Side-chain choices in an antibody Fv against a response regulatory domain

The target is a response regulatory domain-containing protein from Alphaproteobacteria.

Target sequence: MSELLSGRRILVVEDEMLILMMVEGILEDLGCRSVTSAATVKKAVSLIESEFFDAATLDMNLGGDDSSSVADALLKSGVPFIFCTGNDRPEMREGFRDHIVLNKPFRDADLTTALTQLLT

Starting Fv, with each chain numbered sequentially: VH: EVQLVQSGAEVKKPGSSVKVSCKASGGTVSIGGVSWVRQAPGQGLEWMGGILPISGKTNYAQKFQGRVTITADESTSTAYMELSSLRSEDTAVYYCARYELVAYLAGVAISSWGQGTLVTVSS VL: NFMLTQPHSVSESPGKTVTISCTRSSGDSDIQVVYWYQQRPGSAPTTVIYRNKYLPSGVPDRFSGSIDSSSNSASLTISGLKTEDEADYYCQSVDLFKKTAVFGGGTKLTVL

Predicted complex (target, then binder):
Amino acid sequence: MSELLSGRRILVVEDEMLILMMVEGILEDLGCRSVTSAATVKKAVSLIESEFFDAATLDMNLGGDDSSSVADALLKSGVPFIFCTGNDRPEMREGFRDHIVLNKPFRDADLTTALTQLLT
Amino acid sequence: EVQLVQSGAEVKKPGSSVKVSCKASGGTVSIGGVSWVRQAPGQGLEWMGGILPISGKTNYAQKFQGRVTITADESTSTAYMELSSLRSEDTAVYYCARYELVAYLAGVAISSWGQGTLVTVSS
Amino acid sequence: NFMLTQPHSVSESPGKTVTISCTRSSGDSDIQVVYWYQQRPGSAPTTVIYRNKYLPSGVPDRFSGSIDSSSNSASLTISGLKTEDEADYYCQSVDLFKKTAVFGGGTKLTVL
């Protein structure tokens, strides 16, 4: 498995329980120092502003709320992140030009590859 | 230590519905993620569905899709499972189980189980 | 749906070590995130392993969990076996494609 993720502090912004359970398990098995989850825009922004993260995953659709404000907070704080989406062709907003997109559903290897690519 | 307390046993007729509650108490808790699991007499555990109350998102096992409705009320830290069109094979103990979303500390996600609610379906 | 296969029963003597397997049937995903539950007769289940290998507070460290990707399986290991460990044990995992969770069939552990 990837040693690049060992010791990292990862923020997971996702509003589906089963996806959170899976992603948290994968990241802890990879040896991440901490895995922090947020299921709402408000909680995610609060965490980004008060804590340090090495990287984040951001669901593009947080129950109909606009995840772009979370993306803006991540950019402002200098936290690299990937998008997660269930949409084959998501509408990409200006400013998110080169961000990695991980399509749901995904496997452990897909997540590992995306985060490794993000951090290299 | 979060404790989950479920509503009492129920006896129901075929074709009716049952709604079981699951209240979280203790500590400074949001209810967290909640799964509903049943166990027919002498049988194993069967996952029915779950909810993440803060987002309202639900997932249902295919077997129960269309008959089960899972809801939550964050203000009372209570989740609910309603099962409709009851049949005799729905006789079981129904459990809620909590999955805690940890904001920070690795190894602190705590799972708790309710005491179970016996639902008997008979004419 | 995928299935999780456990042996129907296992038995072992006090003080020995037992391992209970949990094998995921083929599908779009490998086994990745596994929980283990203990259920004594007449009681609600309790969690003994969460997220593959972690122990909730109050669970003795003679319980351990692991994942083996090559065999697509998880294992619950109980060392220093005690008579109080006699119970049914269930594994649980998640299928993100179908957005569902599945329990294994359960394993009755007898301590002779």
């Amino acid at each position: 498995m990837s040693e690049l993720l060992s010791g990292r502090r990862i923020l997971v912004v996702e509003d589906e329980m089963l996806i959170l359970m899976m992603v948290e398990g994968i990241l802890e098995d990879l040896g991440c120092r901490s895995v922090t989850s947020a299921a709402t825009v408000k909680k995610a922004v609060s965490l980004i502003e008060s804590e340090f993260f090495d990287a984040a995953t951001l669901d593009m659709n947080l129950g109909g709320d606009d995840s772009s404000s979370v993306a803006d907070a991540l950019l402002k704080s200098g936290v690299p992140f990937i998008f997660c989406t269930g949409n084959d062709r998501p509408e990409m907003r200006e400013g998110f030009r080169d961000h990695i997109v991980l399509n749901k559903p995904f496997r452990d290897a897909d997540l590992t590859t995306a985060l490794t690519q993000l951090l290299t | 230590e979060v404790q989950l307390v479920q509503s009492g046993a129920e006896v129901k007729k075929p074709g009716s519905s049952v709604k079981v509650s699951c209240k979280a108490s203790g500590g400074t808790v949001s209810i967290g993620g909640v799964s509903w699991v049943r166990q027919a007499p002498g049988q194993g555990l069967e996952w029915m569905g779950g909810i993440l109350p803060i987002s309202g998102k639900t997932n249902y096992a295919q077997k129960f899709q269309g008959r089960v409705t899972i809801t939550a009320d964050e203000s009372t830290s209570t989740a609910y499972m309603e099962l409709s069109s009851l049949r005799s094979e729905d006789t079981a103990v129904y459990y809620c189980a909590r999955y805690e979303l940890v904001a920070y500390l690795a190894g602190v996600a705590i799972s708790s189980w309710g005491q179970g609610t016996l639902v008997t379906v008979s004419s | 749906n995928f299935m999780l296969t456990q042996p129907h029963s296992v038995s072992e003597s006090p003080g020995k070590t037992v391992t209970i397997s949990c094998t995921r049937s083929s599908g779009d995903s490998d086994i990745q995130v596994v929980y283990w539950y203990q259920q004594r007769p007449g009681s609600a289940p309790t969690t003994v392993i969460y997220r593959n290998k972690y122990l909730p507070s109050g669970v003795p460290d003679r319980f351990s969990g692991s994942i083996d990707s090559s065999s697509n399986s998880a294992s619950l290991t109980i060392s220093g076996l005690k008579t109080e460990d006699e119970a049914d044990y269930y594994c649980q995992s998640v299928d993100l494609f179908k957005k569902t969770a599945v329990f294994g069939g359960g394993t009755k552990l007898t301590v002779l």

All structures and binding outcomes here are computational predictions, and none has been measured.

The first candidate puts threonine in place of heavy-chain Lys57, which in the starting design, our initial reference, forms salt bridges with target Asp15 and Glu16. The mutation is predicted to impair binding and is dropped. The variant cannot be placed reliably on the target, but a short, neutral threonine presumably lacks the reach and charge that suit this acidic loop.

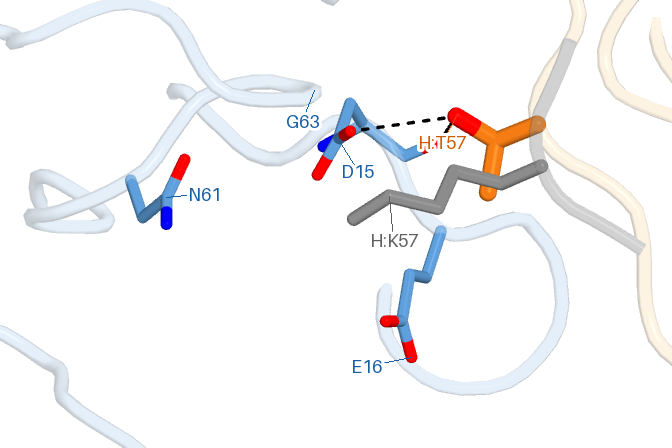
Threonine (orange) in place of heavy-chain Lys57 (gray), with target Asp15 and Glu16 (blue). In every panel, a dashed line is a polar contact in that particular model; the text follows the consensus of the predictions, so the two can differ.

Next comes isoleucine in place of heavy-chain Leu52, a CDR-H2 residue resting against target Asp15. This candidate is a far poorer predicted binder, and its binding geometry is uncertain. The two side chains match in size and are both hydrophobic, so shape is the likely cause: isoleucine branches closer to the backbone and may crowd the loop. Leucine stays.

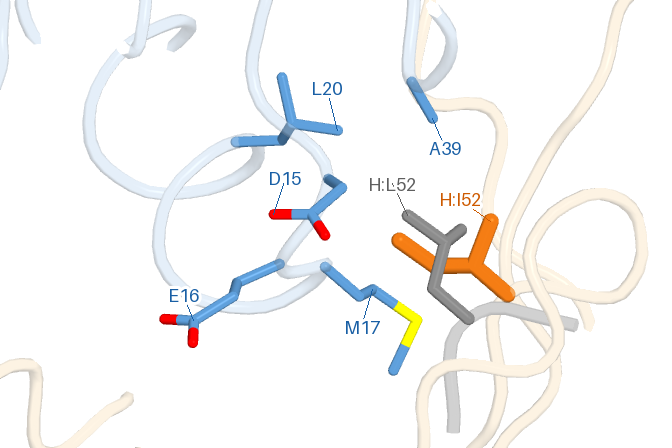
Isoleucine in place of heavy-chain Leu52, with target Asp15, Glu16 and Met17.

In CDR-L2, glutamate is tried in place of light-chain Asn52, which only grazes target Gly25 and Asp29. Predicted binding is about the same, so the reference stands. The glutamate finds no lasting partner. Elsewhere, light-chain Asp30 and Lys53 gain salt bridges to target Arg107 and Asp29 respectively, while other contacts disappear, including that of heavy-chain Asn59 with target Leu18. The gains and losses may simply cancel.

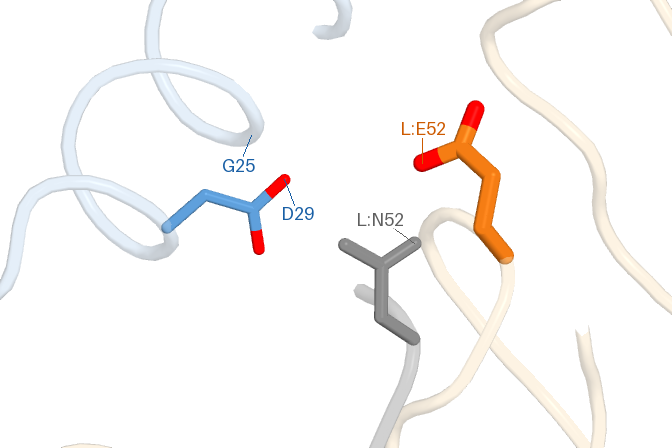
Glutamate in place of light-chain Asn52, with target Gly25 and Asp29.

Heavy-chain Ser55 sits against target Asp15 and hydrogen-bonds to its backbone. With histidine in place of this serine, the Fv is predicted to bind far worse, and the mutation is discarded. No dependable model of the new contacts emerges. A small hydroxyl can approach a backbone closely, whereas a ring probably cannot make the same bond in the same space.

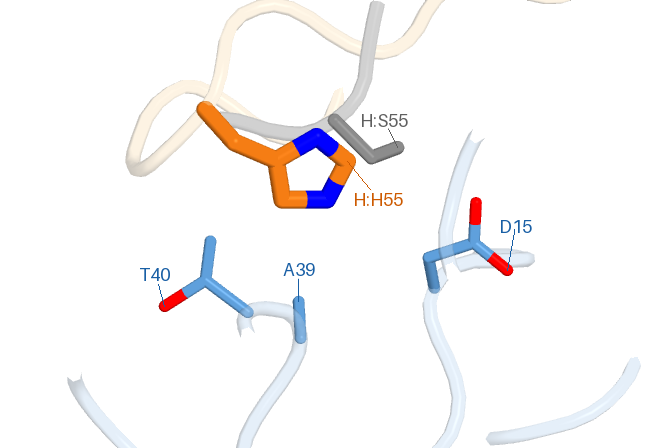
Histidine in place of heavy-chain Ser55, with target Asp15, Ala39 and Thr40.

Another candidate has glutamine in place of heavy-chain Tyr99, a CDR-H3 residue that lies against target Met21 and hydrogen-bonds to target Glu24. This is predicted to impair binding severely, so tyrosine is retained. The new arrangement is unresolved. Glutamine can form hydrogen bonds too, which suggests that the greater loss is the broad aromatic face against the methionine.

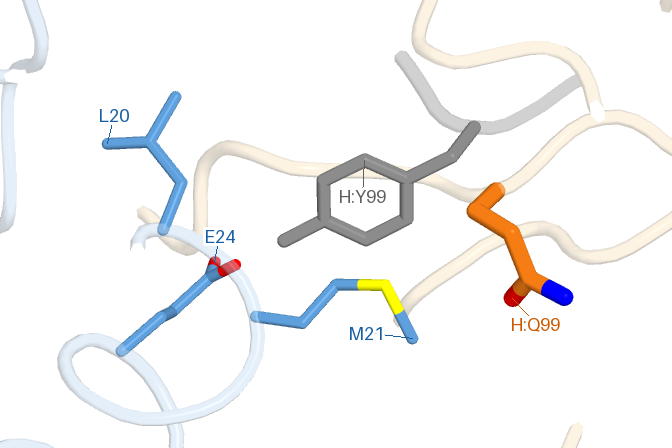
Glutamine in place of heavy-chain Tyr99, with target Leu20, Met21 and Glu24.

In CDR-H1, leucine goes in place of heavy-chain Val34, which has only marginal contact with target Met17. Predicted binding is essentially unchanged, and valine remains. Leucine makes the same faint contact, so its extra carbon seems to add little. A hydrogen bond appears between light-chain Tyr54 and target Glu28, without evident benefit.

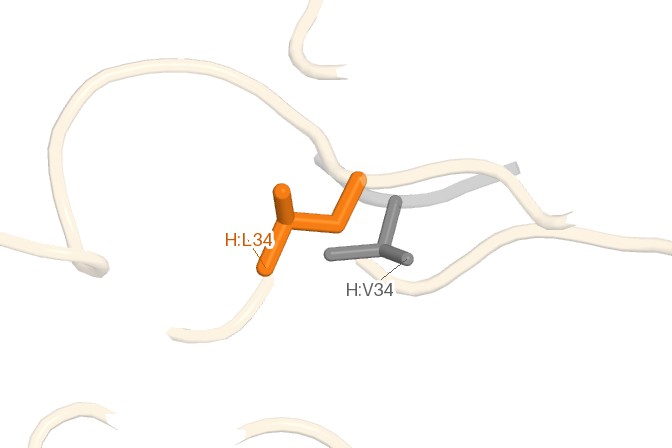
Leucine in place of heavy-chain Val34, with no target residue near enough to draw.

Threonine is then tried in place of the same heavy-chain Val34, at the fringe of target Met17. The result is a poorer predicted binder with no trustworthy placement, and it is set aside. Target contacts do not explain this. Since leucine is tolerated and threonine is shaped much like valine, the position may need a nonpolar side chain to support the antibody's own packing.

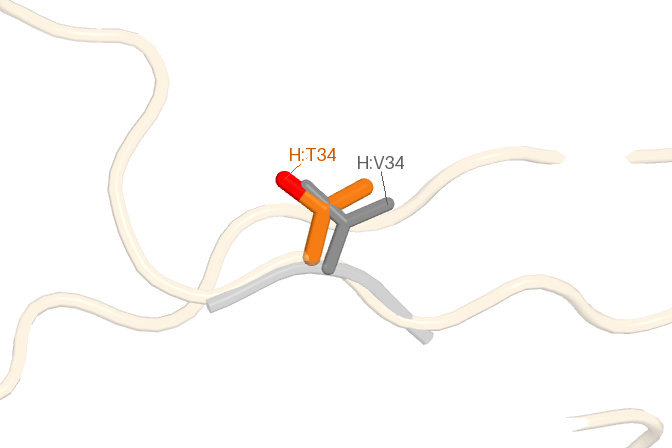
Threonine in place of heavy-chain Val34, with no target residue close enough to appear.

The next candidate carries phenylalanine in place of heavy-chain Ser55, the hydrogen-bond partner of the target's Asp15 backbone. It is predicted to bind far worse than the reference, which keeps its serine. The contacts cannot be assigned with confidence, but phenylalanine has no side-chain group to supply that bond. Both a polar and a nonpolar ring fare badly here, pointing to a shortage of room, a need for the hydroxyl, or both.

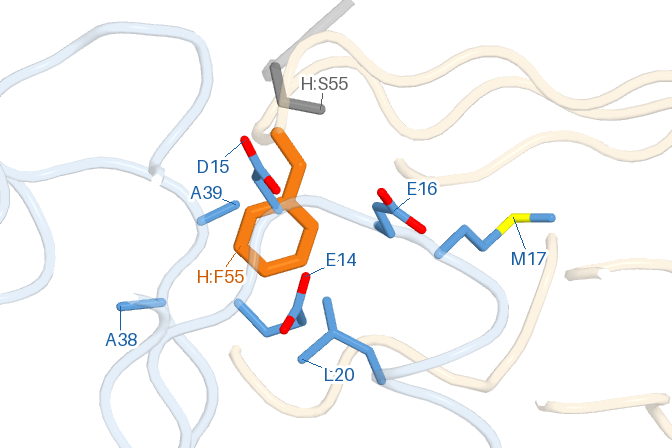
Phenylalanine in place of heavy-chain Ser55, laid onto the reference pose, with target Asp15, Glu16 and Ala39.

Heavy-chain Tyr104 leans on target Ser34. Putting aspartate in place of this tyrosine makes little difference to predicted binding, and the reference is unchanged. Aspartate only brushes target Ser34 and Val35. That a ring can be exchanged for a small acid suggests that this contact is peripheral, unlike that of heavy-chain Tyr99.

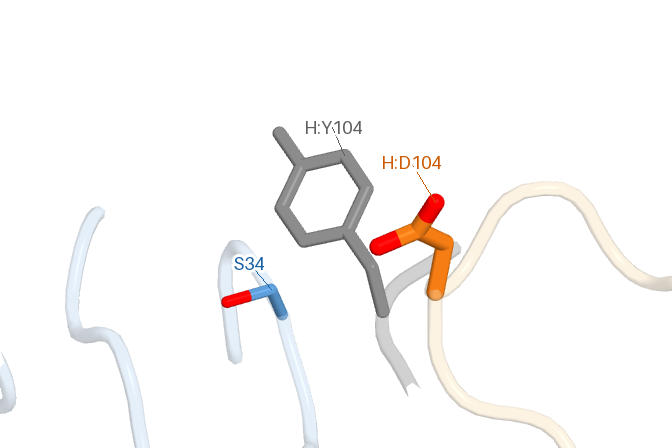
Aspartate in place of heavy-chain Tyr104, with target Ser34 and the old binder laid onto the new pose.

In CDR-L3, arginine goes in place of light-chain Ala101, which lightly touches target Leu18. This candidate is a much poorer predicted binder and is not kept. Its position on the target is uncertain. A long, charged side chain probably fits badly beside a leucine already surrounded by heavy-chain Trp47 and light-chain Val94 and Leu96.

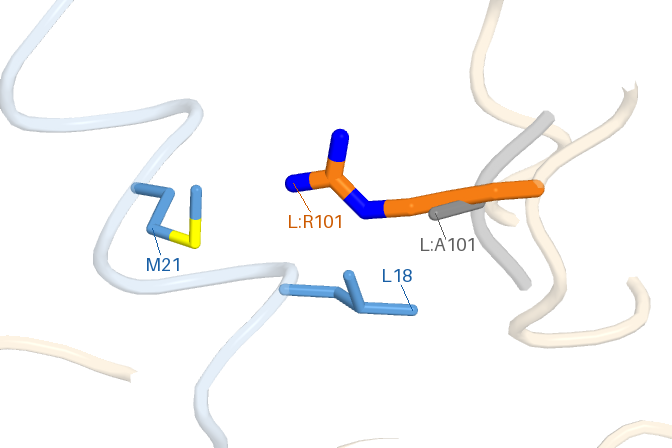
Arginine in place of light-chain Ala101, with target Leu18 and Met21.

Heavy-chain Gly50 lies just within reach of target Met17. Tyrosine in place of this glycine is predicted to impair binding, so glycine stays. There is no reliable structure to interpret, but the ring may collide with its neighbors. A residue that makes little contact does not necessarily have empty space beside it.

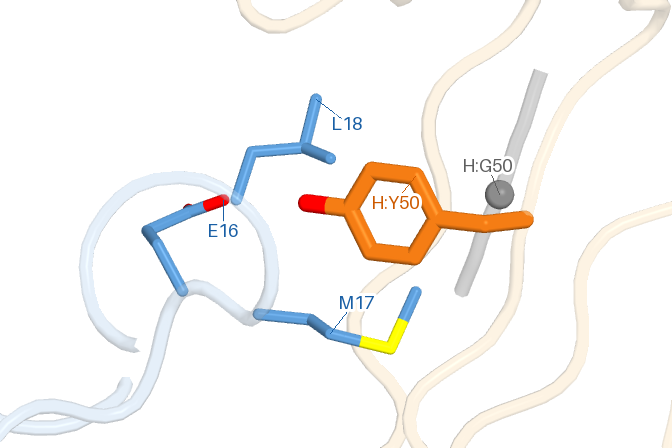
Tyrosine in place of heavy-chain Gly50, with target Glu16, Met17 and Leu18.

Next is phenylalanine in place of heavy-chain Leu101, which contacts target Leu20 from CDR-H3. The mutation is predicted to improve binding, and this candidate becomes the reference. Phenylalanine keeps the contact with target Leu20 and extends to Met17, Met21 and Glu24. The ring likely covers more of the helix's nonpolar face, where flexible methionines can settle around it.

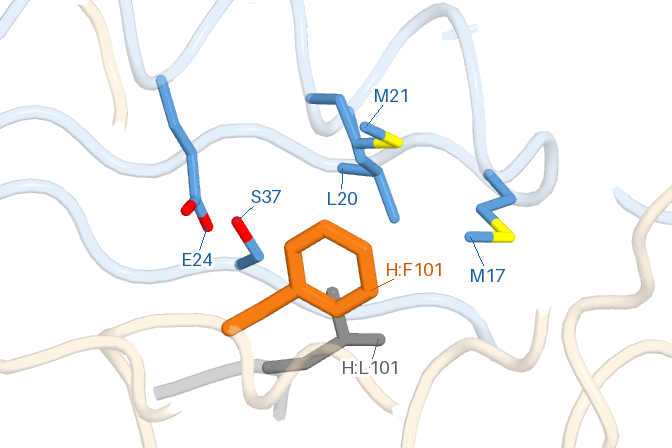
Phenylalanine in place of heavy-chain Leu101, with target Met17, Leu20, Met21 and Glu24.

On that background, serine goes in place of light-chain Gln32, which touches target Met22 and Asp108 and hydrogen-bonds to the latter. The candidate is predicted to bind better, and serine is carried forward. It keeps the hydrogen bond while giving up the packing contacts, and light-chain Leu96 now reaches target Phe106. A shorter donor may let the neighboring CDR-L3 fit more closely.

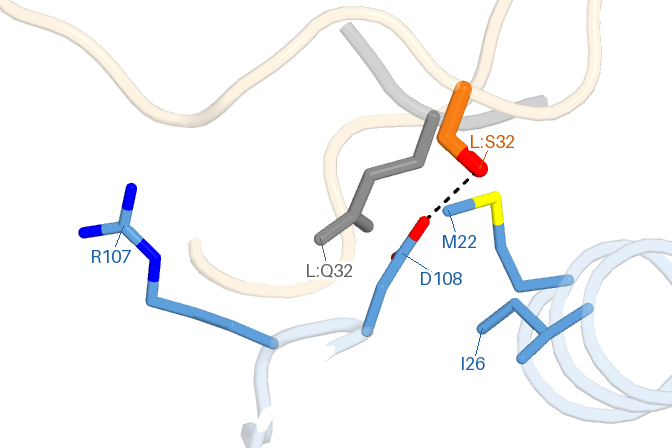
Serine in place of light-chain Gln32, with target Met22, Arg107 and Asp108.

Leucine in place of heavy-chain Val34 is now tested in the updated reference, where valine still skims target Met17. Predicted binding again stays level, and the mutation is not adopted. Leucine engages that methionine no more firmly, and heavy-chain Lys57 loses its packing against target Glu16. Either nonpolar residue appears adequate here.

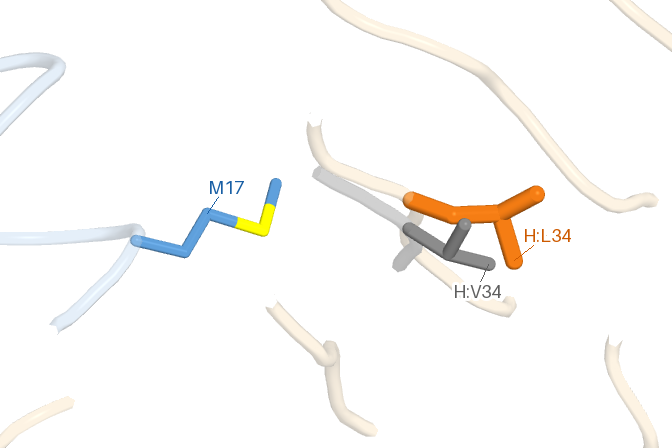
Leucine in place of heavy-chain Val34, with target Met17.

Glycine is tried in place of heavy-chain Ala103, which in the reference makes only glancing contact with target Thr36 and Ser37. This gives a better predicted binder and a new reference. Glycine is in similarly faint contact with those residues and target Lys43, while light-chain Tyr54 stops resting on target Glu28. These contacts do not account for the gain. Perhaps glycine's backbone freedom helps CDR-H3 lie along the target's strand.

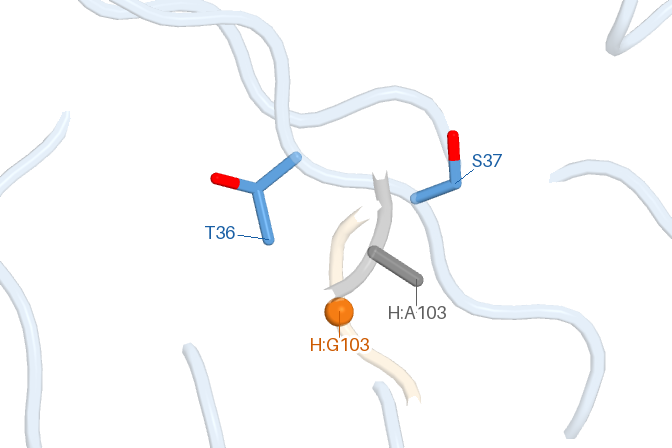
Glycine in place of heavy-chain Ala103, with target Thr36 and Ser37.

The best design overall combines heavy-chain Phe101 and Gly103 with light-chain Ser32. It has a confidently modelled interface and is predicted to bind far better than the start.

Its sequence: VH: EVQLVQSGAEVKKPGSSVKVSCKASGGTVSIGGVSWVRQAPGQGLEWMGGILPISGKTNYAQKFQGRVTITADESTSTAYMELSSLRSEDTAVYYCARYEFVGYLAGVAISSWGQGTLVTVSS VL: NFMLTQPHSVSESPGKTVTISCTRSSGDSDISVVYWYQQRPGSAPTTVIYRNKYLPSGVPDRFSGSIDSSSNSASLTISGLKTEDEADYYCQSVDLFKKTAVFGGGTKLTVL

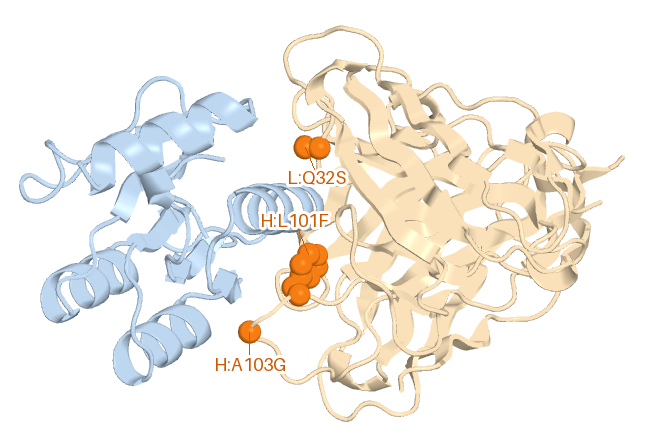
The final complex, with the target pale blue, the binder pale orange and the side chains that differ from the start as orange spheres.

Against this target, the predictions favor nonpolar cover for the helical surface from Met17 to Met22. Aromatic rings suit heavy-chain positions 99 and 101, supported by heavy-chain Trp47 and light-chain Val33, Tyr35, Val94 and Leu96. Light-chain Phe97 extends the cover to the target's loop at Pro105 to Arg107.

Around this patch, the predictions favor small donors and positive charges facing the target's acidic residues: heavy-chain Ser55 and Lys57 at Asp15, light-chain Ser32 at Asp108, light-chain Arg51 at Glu24 and Glu28, and light-chain Lys99 at Glu16. In the heavy chain they also prefer leucine to isoleucine at 52, glycine to alanine at 103, and valine or leucine to threonine at 34. They argue against rings at heavy-chain positions 50 and 55 and arginine at light-chain 101, where small residues appear to fit best.